Nanobody replacements against a Spo0A homolog

A histidine sits on a strand of the target, next to a tyrosine and flanked by helices that carry both charged and hydrophobic side chains. This is the site considered here on the stage 0 sporulation protein A homolog from Bacillota, whose sequence may represent just one domain. The binder is a nanobody of 116 residues. Every structure and every verdict on binding below comes from prediction, and none from measurement.

The target sequence: MKILLFDDHRIFGESLSKLLEDWDAISICHYVSNETEFWNILSVDEWDIVLLDVNLRDQSKNSGIDLIEKIYNKKPKTKVAMLSSYDMPVYRQEALKRGAVSYIDKSASADELVKKLTAISKGHKSTTPPLLDPLTDREAEIIKAIGTGKTKHEIAQELYISERTLYNHIQSIYDKLGAKNAIEAYNKAIALGYITPLI

The starting nanobody: EVQLVESGGGLVQAGGSLGLSCSASGLTFSESSMGWYRQAPGKQREFVARIRYKGKIDYADTVKGRFTISRDNAKNTVYLQMNSLKPEDTAVYYCSSLGKGSGIYWGQGTLVTVSS

The predicted pose of the binder on its target:
């Protein structure tokens, strides 16, 4: 199978691609470190699997997840598998909804990774239970804003809602997350992937 | 600056043979995966053959058993020996290189015409 690895962390990408190429099942694993080179290589060859890092642009951005649909538009036969240091349920669910066939932890051994890639090449896909009672887009905006230290007055102003409406959203967030206060809600939102940690 | 220069293209009769070569400069050849692609008039560029820096070789199914890729790291040169040529092999043949963490580099191409 032919694998294209896109990860902006050069030492990891170079090491993983070398390691994967030692398996007979993998005819080539080519590593690219930036999006321009990724699109150039994707367009001129046929790849069985794109291994795609979730956090391509540093920090809390979901730039890898944003690429899934663009890759399928260009190469509908190529399978996209996400590769991440964090298994956050919100990120995993979003990636699978956009058409990723798997969401793989970077802590996996080379043997485990090759077994997963082989299964993907044979048509297996990851199944994941849906989130129970997910936050709405508005609720996700609010929990992020609380984390920045804005007051309830400031948040209500920015979202063009009353403070009463904001209170109702906050209570819904607490109920959905099973949280008793803002600190607990914020920590659970991080653990689920609604808020990306700064590190 | 990476430069890839193909040579050996020309006109050949069906069933004949032709050898292509590609000289590479401006790269670390021993660490590069070298390959050949081709583009027929009105078609997309397609993969022909690759020889990886570790020596593993891949061929397109359409050329298996007829074409042979090889490399000489001392001369920074990759070769494509084409035997049992068919009119369908008529194309511009491009040398390519893939370095680690880099994109693909292309030569200018050499025309191969196979007459029936």
């Amino acid at each position: 199978m032919k694998i294209l690895l896109f990860d902006d962390h050069r030492i990891f990408g170079e090491s993983l691609s070398k390691l994967l190429e030692d398996w007979d099942a993998i005819s080539i694993c080519h590593y690219v470190s930036n999006e321009t080179e990724f699109w150039n290589i994707l367009s001129v060859d046929e790849w069985d699997i794109v291994l795609l890092d979730v956090n391509l642009r540093d920090q809390s951005k979901n730039s890898g997840i944003d690429l899934i649909e663009k890759i399928y538009n260009k190469k509908p036969k190529t399978k996209v598998a996400m590769l991440s240091s964090y298994d956050m349920p919100v990120y995993r669910q979003e990636a699978l909804k956009r058409g990723a066939v798997s969401y793989i932890d970077k802590s996996a051994s080379a043997d485990e990774l090759v077994k997963k890639l082989t299964a993907i090449s044979k048509g297996h896909k990851s199944t994941t239970p849906p989130l129970l009672d997910p936050l709405t887009d508005r609720e996700a905006e609010i929990i992020k804003a609380i984390g920045t230290g804005k007051t309830k007055h400031e948040i209500a102003q920015e979202l063009y809602i009353s403070e009463r409406t904001l209170y109702n959203h906050i209570q819904s967030i607490y109920d959905k997350l099973g949280a008793k206060n803002a600190i607990e809600a914020y920590n659970k939102a991080i653990a689920l992937g609604y808020i990306t940690p700064l590190i | 600056e990476v430069q890839l220069v193909e040579s050996g293209g020309g006109l050949v009769q069906a069933g004949g043979s032709l050898g292509l070569s590609c000289s590479a400069s401006g790269l670390t050849f021993s660490e590069s995966s070298m390959g050949w692609y081709r583009q027929a008039p009105g078609k997309q560029r397609e993969f022909v053959a690759r020889i990886r820096y570790k020596g593993k070789i891949d061929y397109a199914d359409t050329v298996k058993g007829r074409f042979t890729i090889s490399r000489d790291n001392a001369k920074n040169t990759v070769y494509l020996q084409m035997n049992s040529l068919k009119p369908e092999d008529t194309a511009v043949y491009y040398c390519s290189s893939l370095g680690k963490g880099s994109g693909i580099y292309w030569g200018q191409g050499t025309l191969v015409t196979v007459s029936s």

Numbering runs sequentially along each chain, with no antibody scheme. Each step makes one or two replacements in the parent, the best design so far, and is judged against it. The starting nanobody has no reliably predicted position on the target.

Q: Suppose we introduce K100->Q and S102->G in CDR3. What happens to binding?

A: Predicted binding increases, and this design becomes the parent. The nanobody now settles into a defined pose, with Q100 resting against the target's K18 and the G102 backbone hydrogen bonding to the target's H30. Removing a positive charge near K18 may help, as may a more flexible loop, but this step cannot separate the two replacements.

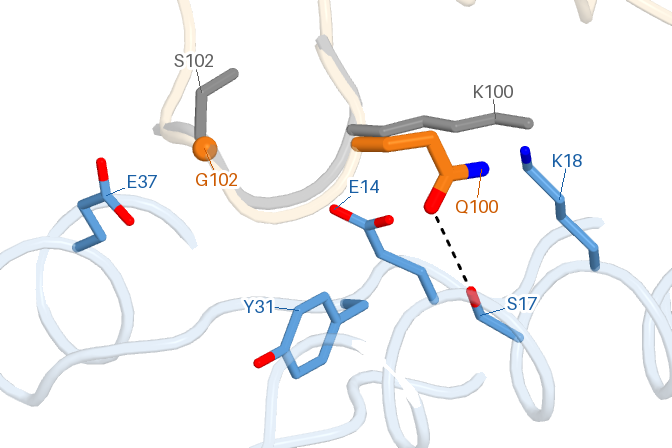
K100->Q and S102->G near target E14, S17, K18, Y31 and E37, with old side chains gray, new ones orange and target residues blue. Here and below, any dashes link polar atoms that lie close in one sampled model; the discussion ignores those that don't recur across predictions.

Q: Is predicted binding to the target worse or better with L98->R?

A: Far worse, so the parent stays. L98, in CDR3, lies against the target's H30, and with arginine there the model no longer places the nanobody with confidence. A charged group is probably a poor substitute for a hydrocarbon surface beside that ring.

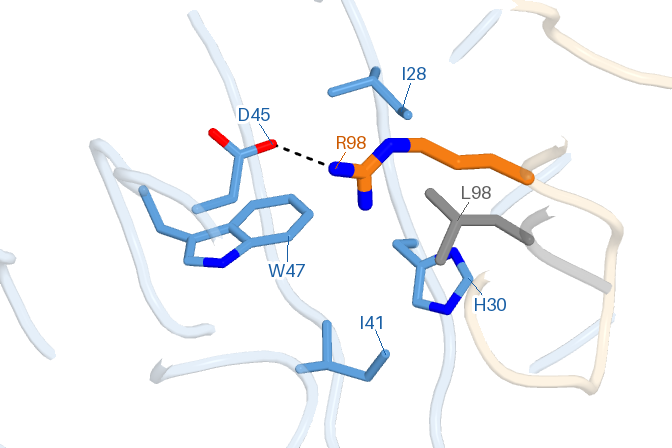
L98->R with target I28, H30, I41, D45 and W47.

Q: Is the CDR2 pair Y53->G and D58->Q harmful or helpful?

A: Harmful, the prediction says, and neither is kept. Y53 grazes the target's K18 and E21, while glycine makes no lasting contact. Q58 hydrogen bonds to the target's S27 and leans on it, where aspartate only brushes it. That added contact is not enough, and the loss cannot be assigned to either replacement alone.

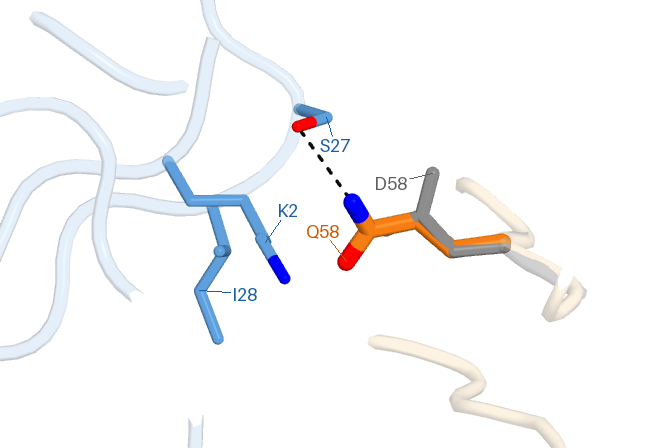
D58->Q with target K2, S27 and I28.

Q: Does the variant with G101->Y and I104->M gain or lose affinity for the target?

A: It loses a great deal of predicted affinity and is dropped. In the parent's CDR3, G101 forms a backbone-to-backbone hydrogen bond with the target's Y31, and I104 sits against the target's I41. The variant has no dependable pose. A bulky ring where the backbones meet is a plausible cause, though both positions change at once.

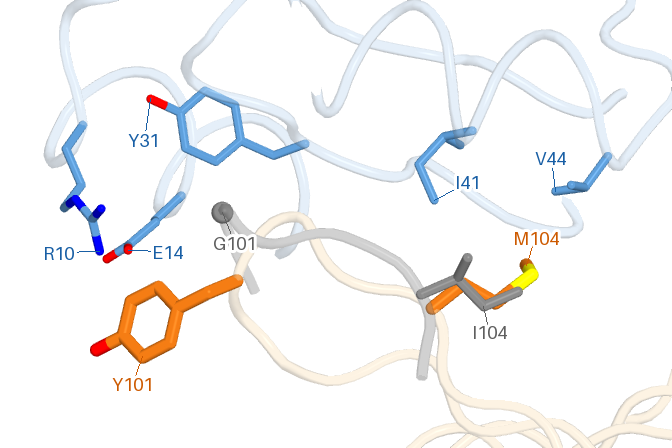
G101->Y and I104->M with target R10, E14, Y31, I41 and V44.

Q: What happens to binding if we introduce L98->N?

A: Predicted binding decreases sharply, and leucine stays. Its contact with the target's H30 gives way to no trustworthy pose at all. Asparagine is neutral and close to leucine in size, so charge and length cannot be the whole trouble with arginine. The position seems to need a nonpolar side chain.

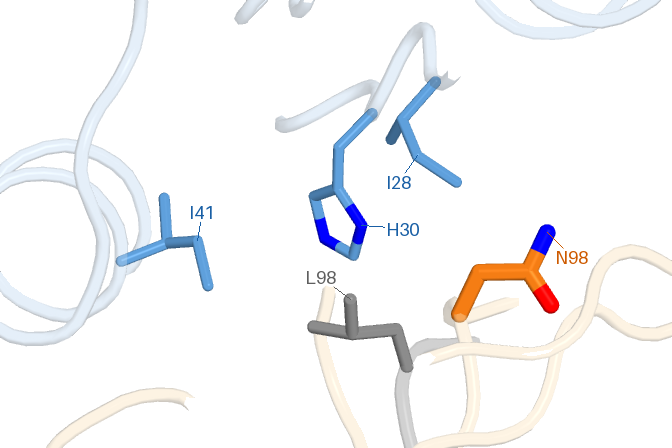
L98->N with target I28, H30 and I41.

Q: With L98->M, is binding expected to be worse or better?

A: Better, and M98 joins the parent. Methionine keeps the contact with the target's H30 and also reaches its I41. In CDR2, R52 leaves target S27 and hydrogen bonds to the backbone of C29 instead, while K56 comes to rest on S27. A flexible, nonpolar chain appears to fit this spot, consistent with the losses from both polar replacements.

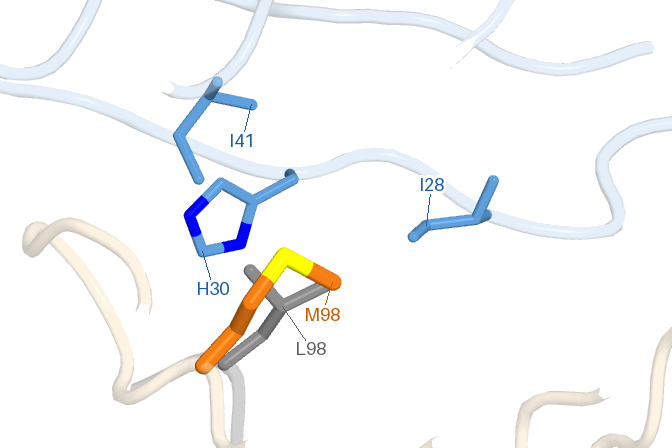
L98->M with target I28, H30 and I41.

Q: Does G99->K harm or help?

A: It helps in the prediction and is carried forward. Like the glycine before it, this CDR3 lysine only skims the target's H30, so its own contacts do not explain the gain. Next door, Q100 picks up a hydrogen bond to the backbone of target C29 as R52 gives one up. The effect may be indirect, through the shape of the loop.

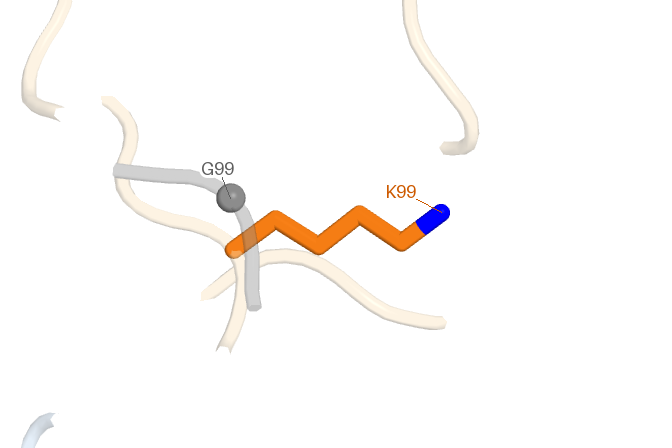
G99->K, with no target residue near enough to be drawn.

Q: Tell me whether the S33->T variant gains or loses affinity for the target.

A: Neither; predicted affinity is about the same, and the parent stands. The nanobody's S33, in CDR1, has no regular contact, and threonine just brushes the target's I28. Y53 also gains a hydrogen bond to the target's E21, but these additions at the margin bring no clear benefit.

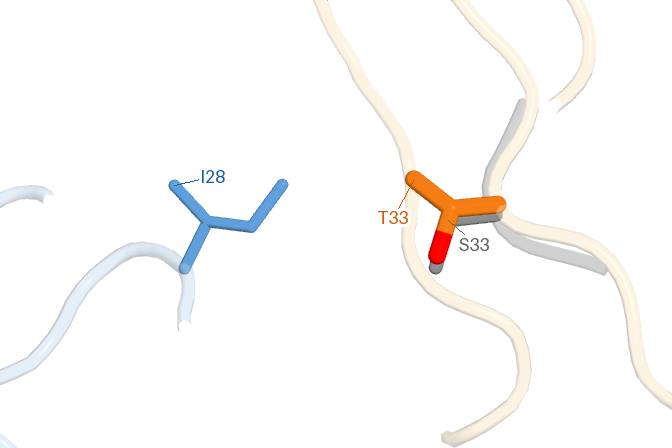
Binder S33->T with target I28.

Q: Suppose we introduce Y53->P. What happens to binding?

A: Predicted binding more or less stays put, so tyrosine remains. Its light touch on the target's K18 and E21 disappears with proline, at little cost. The earlier loss with Y53->G and D58->Q therefore probably involves more than the missing ring, perhaps the looseness of glycine or the change at position 58.

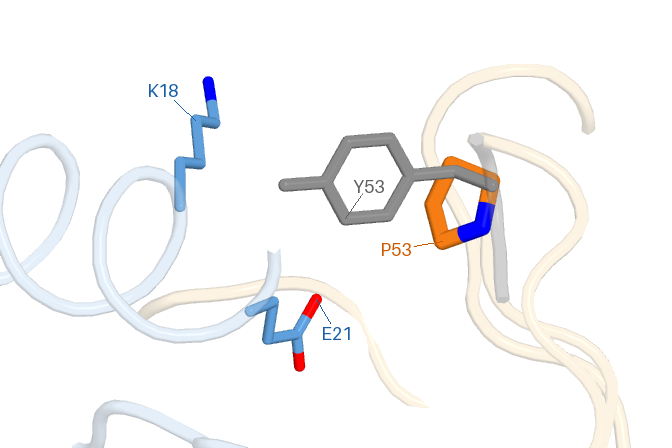
Y53->P with target K18 and E21.

Q: Is predicted binding worse or better with G101->P and G103->Q?

A: Far worse, and both are discarded. P101 presses against the target's Y31, but the backbone hydrogen bond to it passes to G102, and Q100 comes off the target's K18. Q103 grazes target H30 and E37, where glycine grazes E37 and I41. Proline has no backbone NH and restricts the loop, which may disturb the pairing, though Q103 could share the blame.

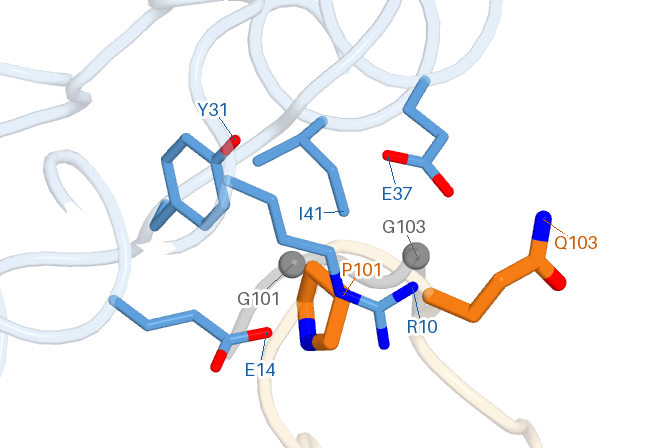
G101->P and G103->Q with target R10, E14, Y31, E37 and I41.

Q: Is Q100->H harmful or helpful?

A: Harmful, according to the model, so glutamine stays. Q100 hydrogen bonds to the target's S17 and to the backbone of C29 and Y31, while lying against K18. Histidine keeps S17 and K18 and adds a bond to E21, but loses the bonds to the strand. Glutamine's flexible amide, both donor and acceptor, seems better able to bridge helix and strand.

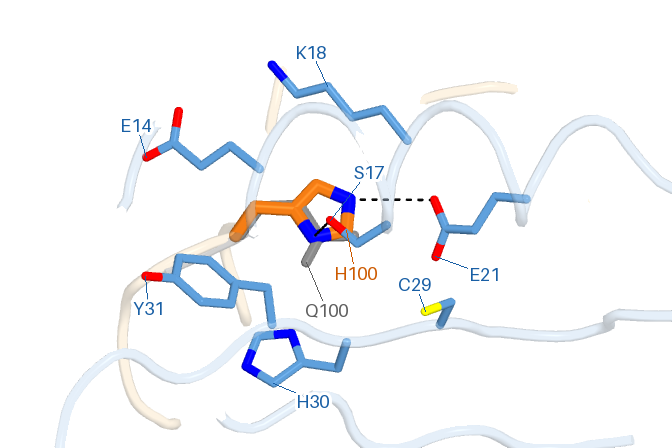
Q100->H with target E14, S17, K18, E21, C29, H30 and Y31.

Q: Does the S32->N variant gain or lose affinity?

A: Neither; its computed affinity is roughly unchanged, and it is not kept. Serine and asparagine at this CDR1 position both lack steady contact with the target, so exchanging one small polar group for another has little to act on.

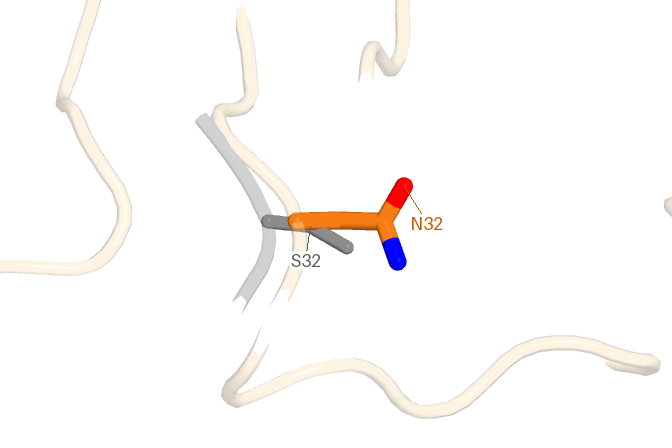
S32->N, with no target residue within drawing range.

Q: What happens to binding when T28->I and R52->L go in together?

A: Predicted binding increases, and both enter the parent. The nanobody's position 28, in CDR1, stays clear of the target before and after. R52 forms a salt bridge with the target's E21 and lies on the target's I28. Leucine gives up the bridge and nestles against both residues, while Q100 gains a hydrogen bond to E21. Nonpolar packing may be worth more here than an exposed charge pair, but neither replacement is tested alone.

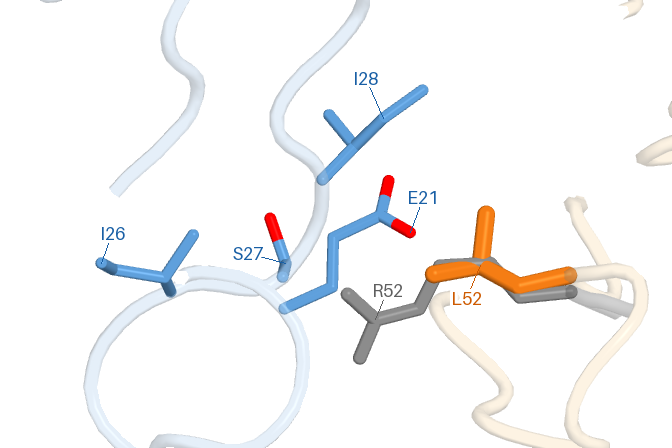
R52->L with target E21, I26, S27 and I28.

Q: Is binding modelled as worse or better with K56->L?

A: Worse, and lysine stays. This CDR2 side chain hydrogen bonds to the backbone of target E21, W23 and I26, and runs alongside S27. Leucine keeps only the S27 contact. Other contacts go too: L52 with target E21, D58 with S27 and I104 with V44. Lysine's amino group probably anchors CDR2 among the backbone carbonyls at the end of the helix, which a hydrocarbon cannot do.

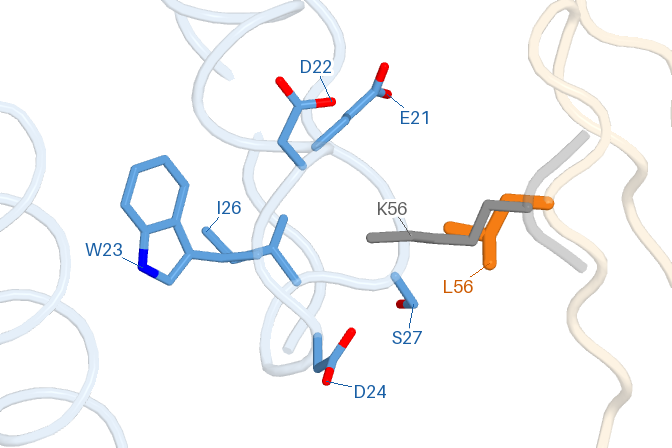
K56->L with target E21, D22, W23, D24, I26 and S27.

Q: Are K99->R and Q100->P harmful or helpful together?

A: Harmful, the prediction suggests, and the parent is retained. Arginine skims the target's H30 just as lysine does. Proline loses glutamine's hydrogen bonds to target S17, E21, C29 and Y31, leaving faint contact with E14, K18, H30 and Y31. That makes position 100 the likelier cause, in line with the histidine result, although the pair is not separated.

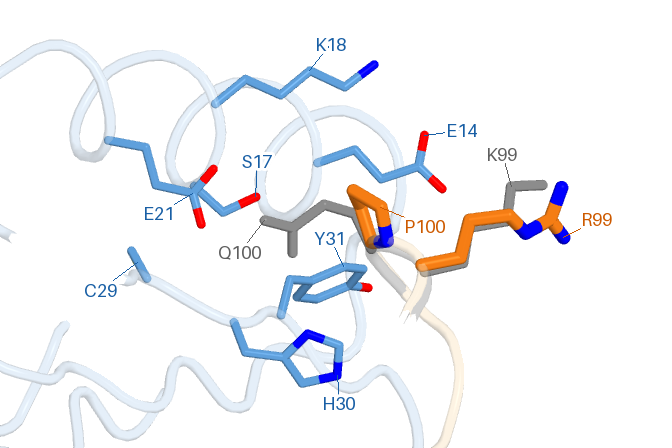
K99->R and Q100->P with target E14, S17, K18, E21, C29, H30 and Y31.

Q: Tell me whether the variant with Y53->P and I57->T gains or loses affinity.

A: Neither; predicted affinity hardly moves, and the parent stays. Y53 now rests on the target's K18, and proline gives that contact up. Position 57, also in CDR2, has no consistent contact as isoleucine or threonine. Once again the tyrosine ring looks dispensable.

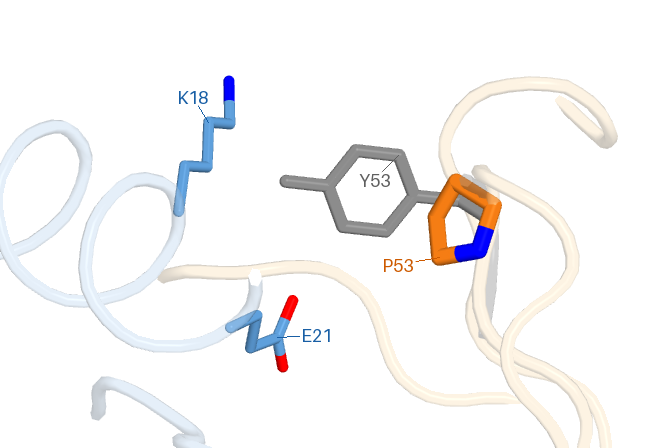
Y53->P with target K18 and E21.

Q: Suppose we introduce G101->I. What happens to binding?

A: Predicted binding falls steeply, so glycine remains. The G101 backbone hydrogen bonds to the target's R10 and S33 and pairs with the backbone of Y31. Isoleucine trades these bonds for packing against E14 and Y31. The pairing shifts to G102, and Q100 loses its own bond to Y31. This step isolates position 101 and agrees with the tyrosine and proline variants: a side chain here seems to push the loop out of register.

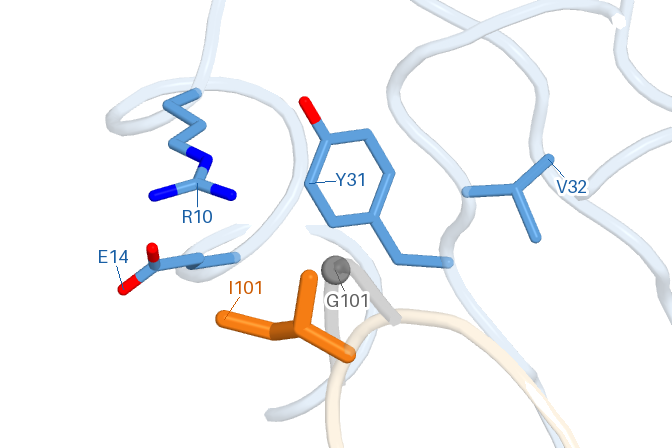
G101->I with target R10, E14, Y31 and V32.

Q: Is predicted binding worse or better with K56->N and I104->M?

A: Worse, and neither is adopted. Asparagine loses lysine's bonds to the backbone of target E21, W23 and I26, along with the S27 contact, and merely brushes E21. Q100 also loses its bond to E21. M104 covers the target's I41 and V44 as isoleucine does. Suspicion thus falls on position 56, where asparagine is polar but short and uncharged, though methionine is never tested alone.

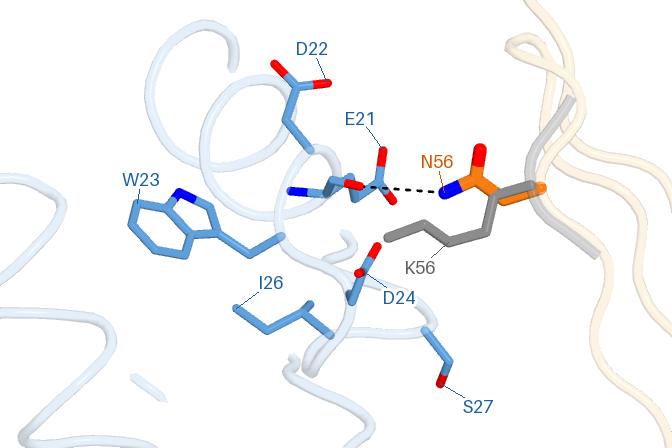
K56->N with target E21, D22, W23, D24, I26 and S27.

The best design overall carries T28->I, R52->L, L98->M, G99->K, K100->Q and S102->G. It is predicted to bind far better than the start, with a confidently modelled interface.

Its sequence: EVQLVESGGGLVQAGGSLGLSCSASGLIFSESSMGWYRQAPGKQREFVARILYKGKIDYADTVKGRFTISRDNAKNTVYLQMNSLKPEDTAVYYCSSMKQGGGIYWGQGTLVTVSS

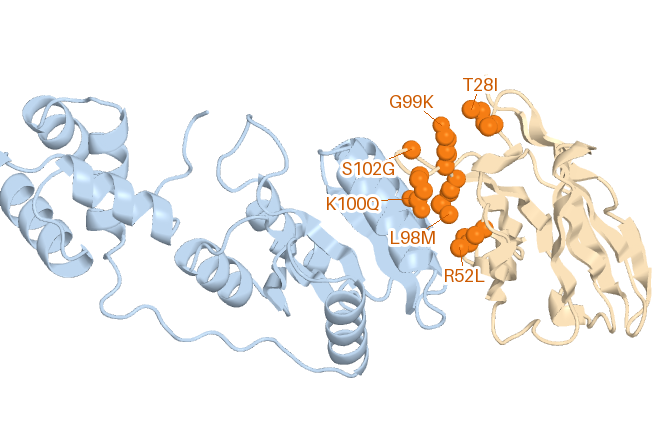
The whole final complex, with the target pale blue, the binder pale orange and the side chains that differ from the start as orange spheres.

For this target, the predictions favor a CDR3 that lies close along the strand from C29 to Y31. Binder position 101 needs glycine, whose backbone pairs with target Y31, and G102 adds a backbone bond to H30. Position 100 does best with glutamine, linking that strand to target S17 and E21. Position 98 calls for a nonpolar side chain against H30, with methionine ahead of leucine. Lysine is preferred to glycine at 99, for reasons the contacts leave unclear.

In CDR2, the predictions favor the long, charged K56 reaching the target backbone at E21, W23 and I26, and they accommodate leucine at 52 against target E21 and I28. The final model also has binder I104 on target I41 and V44, with framework W106 on V44. Untested polar contacts complete it: binder R50 and Y37 with target D45, and binder K54 with target D22 and the K18 backbone.

The changes to avoid, by these predictions, are a side chain at 101, a polar or charged residue at 98, and replacements that give up the hydrogen bonds from Q100 or K56 to the target's backbone. Small changes at binder positions 32, 33 and 57, or proline at 53, are expected to matter little.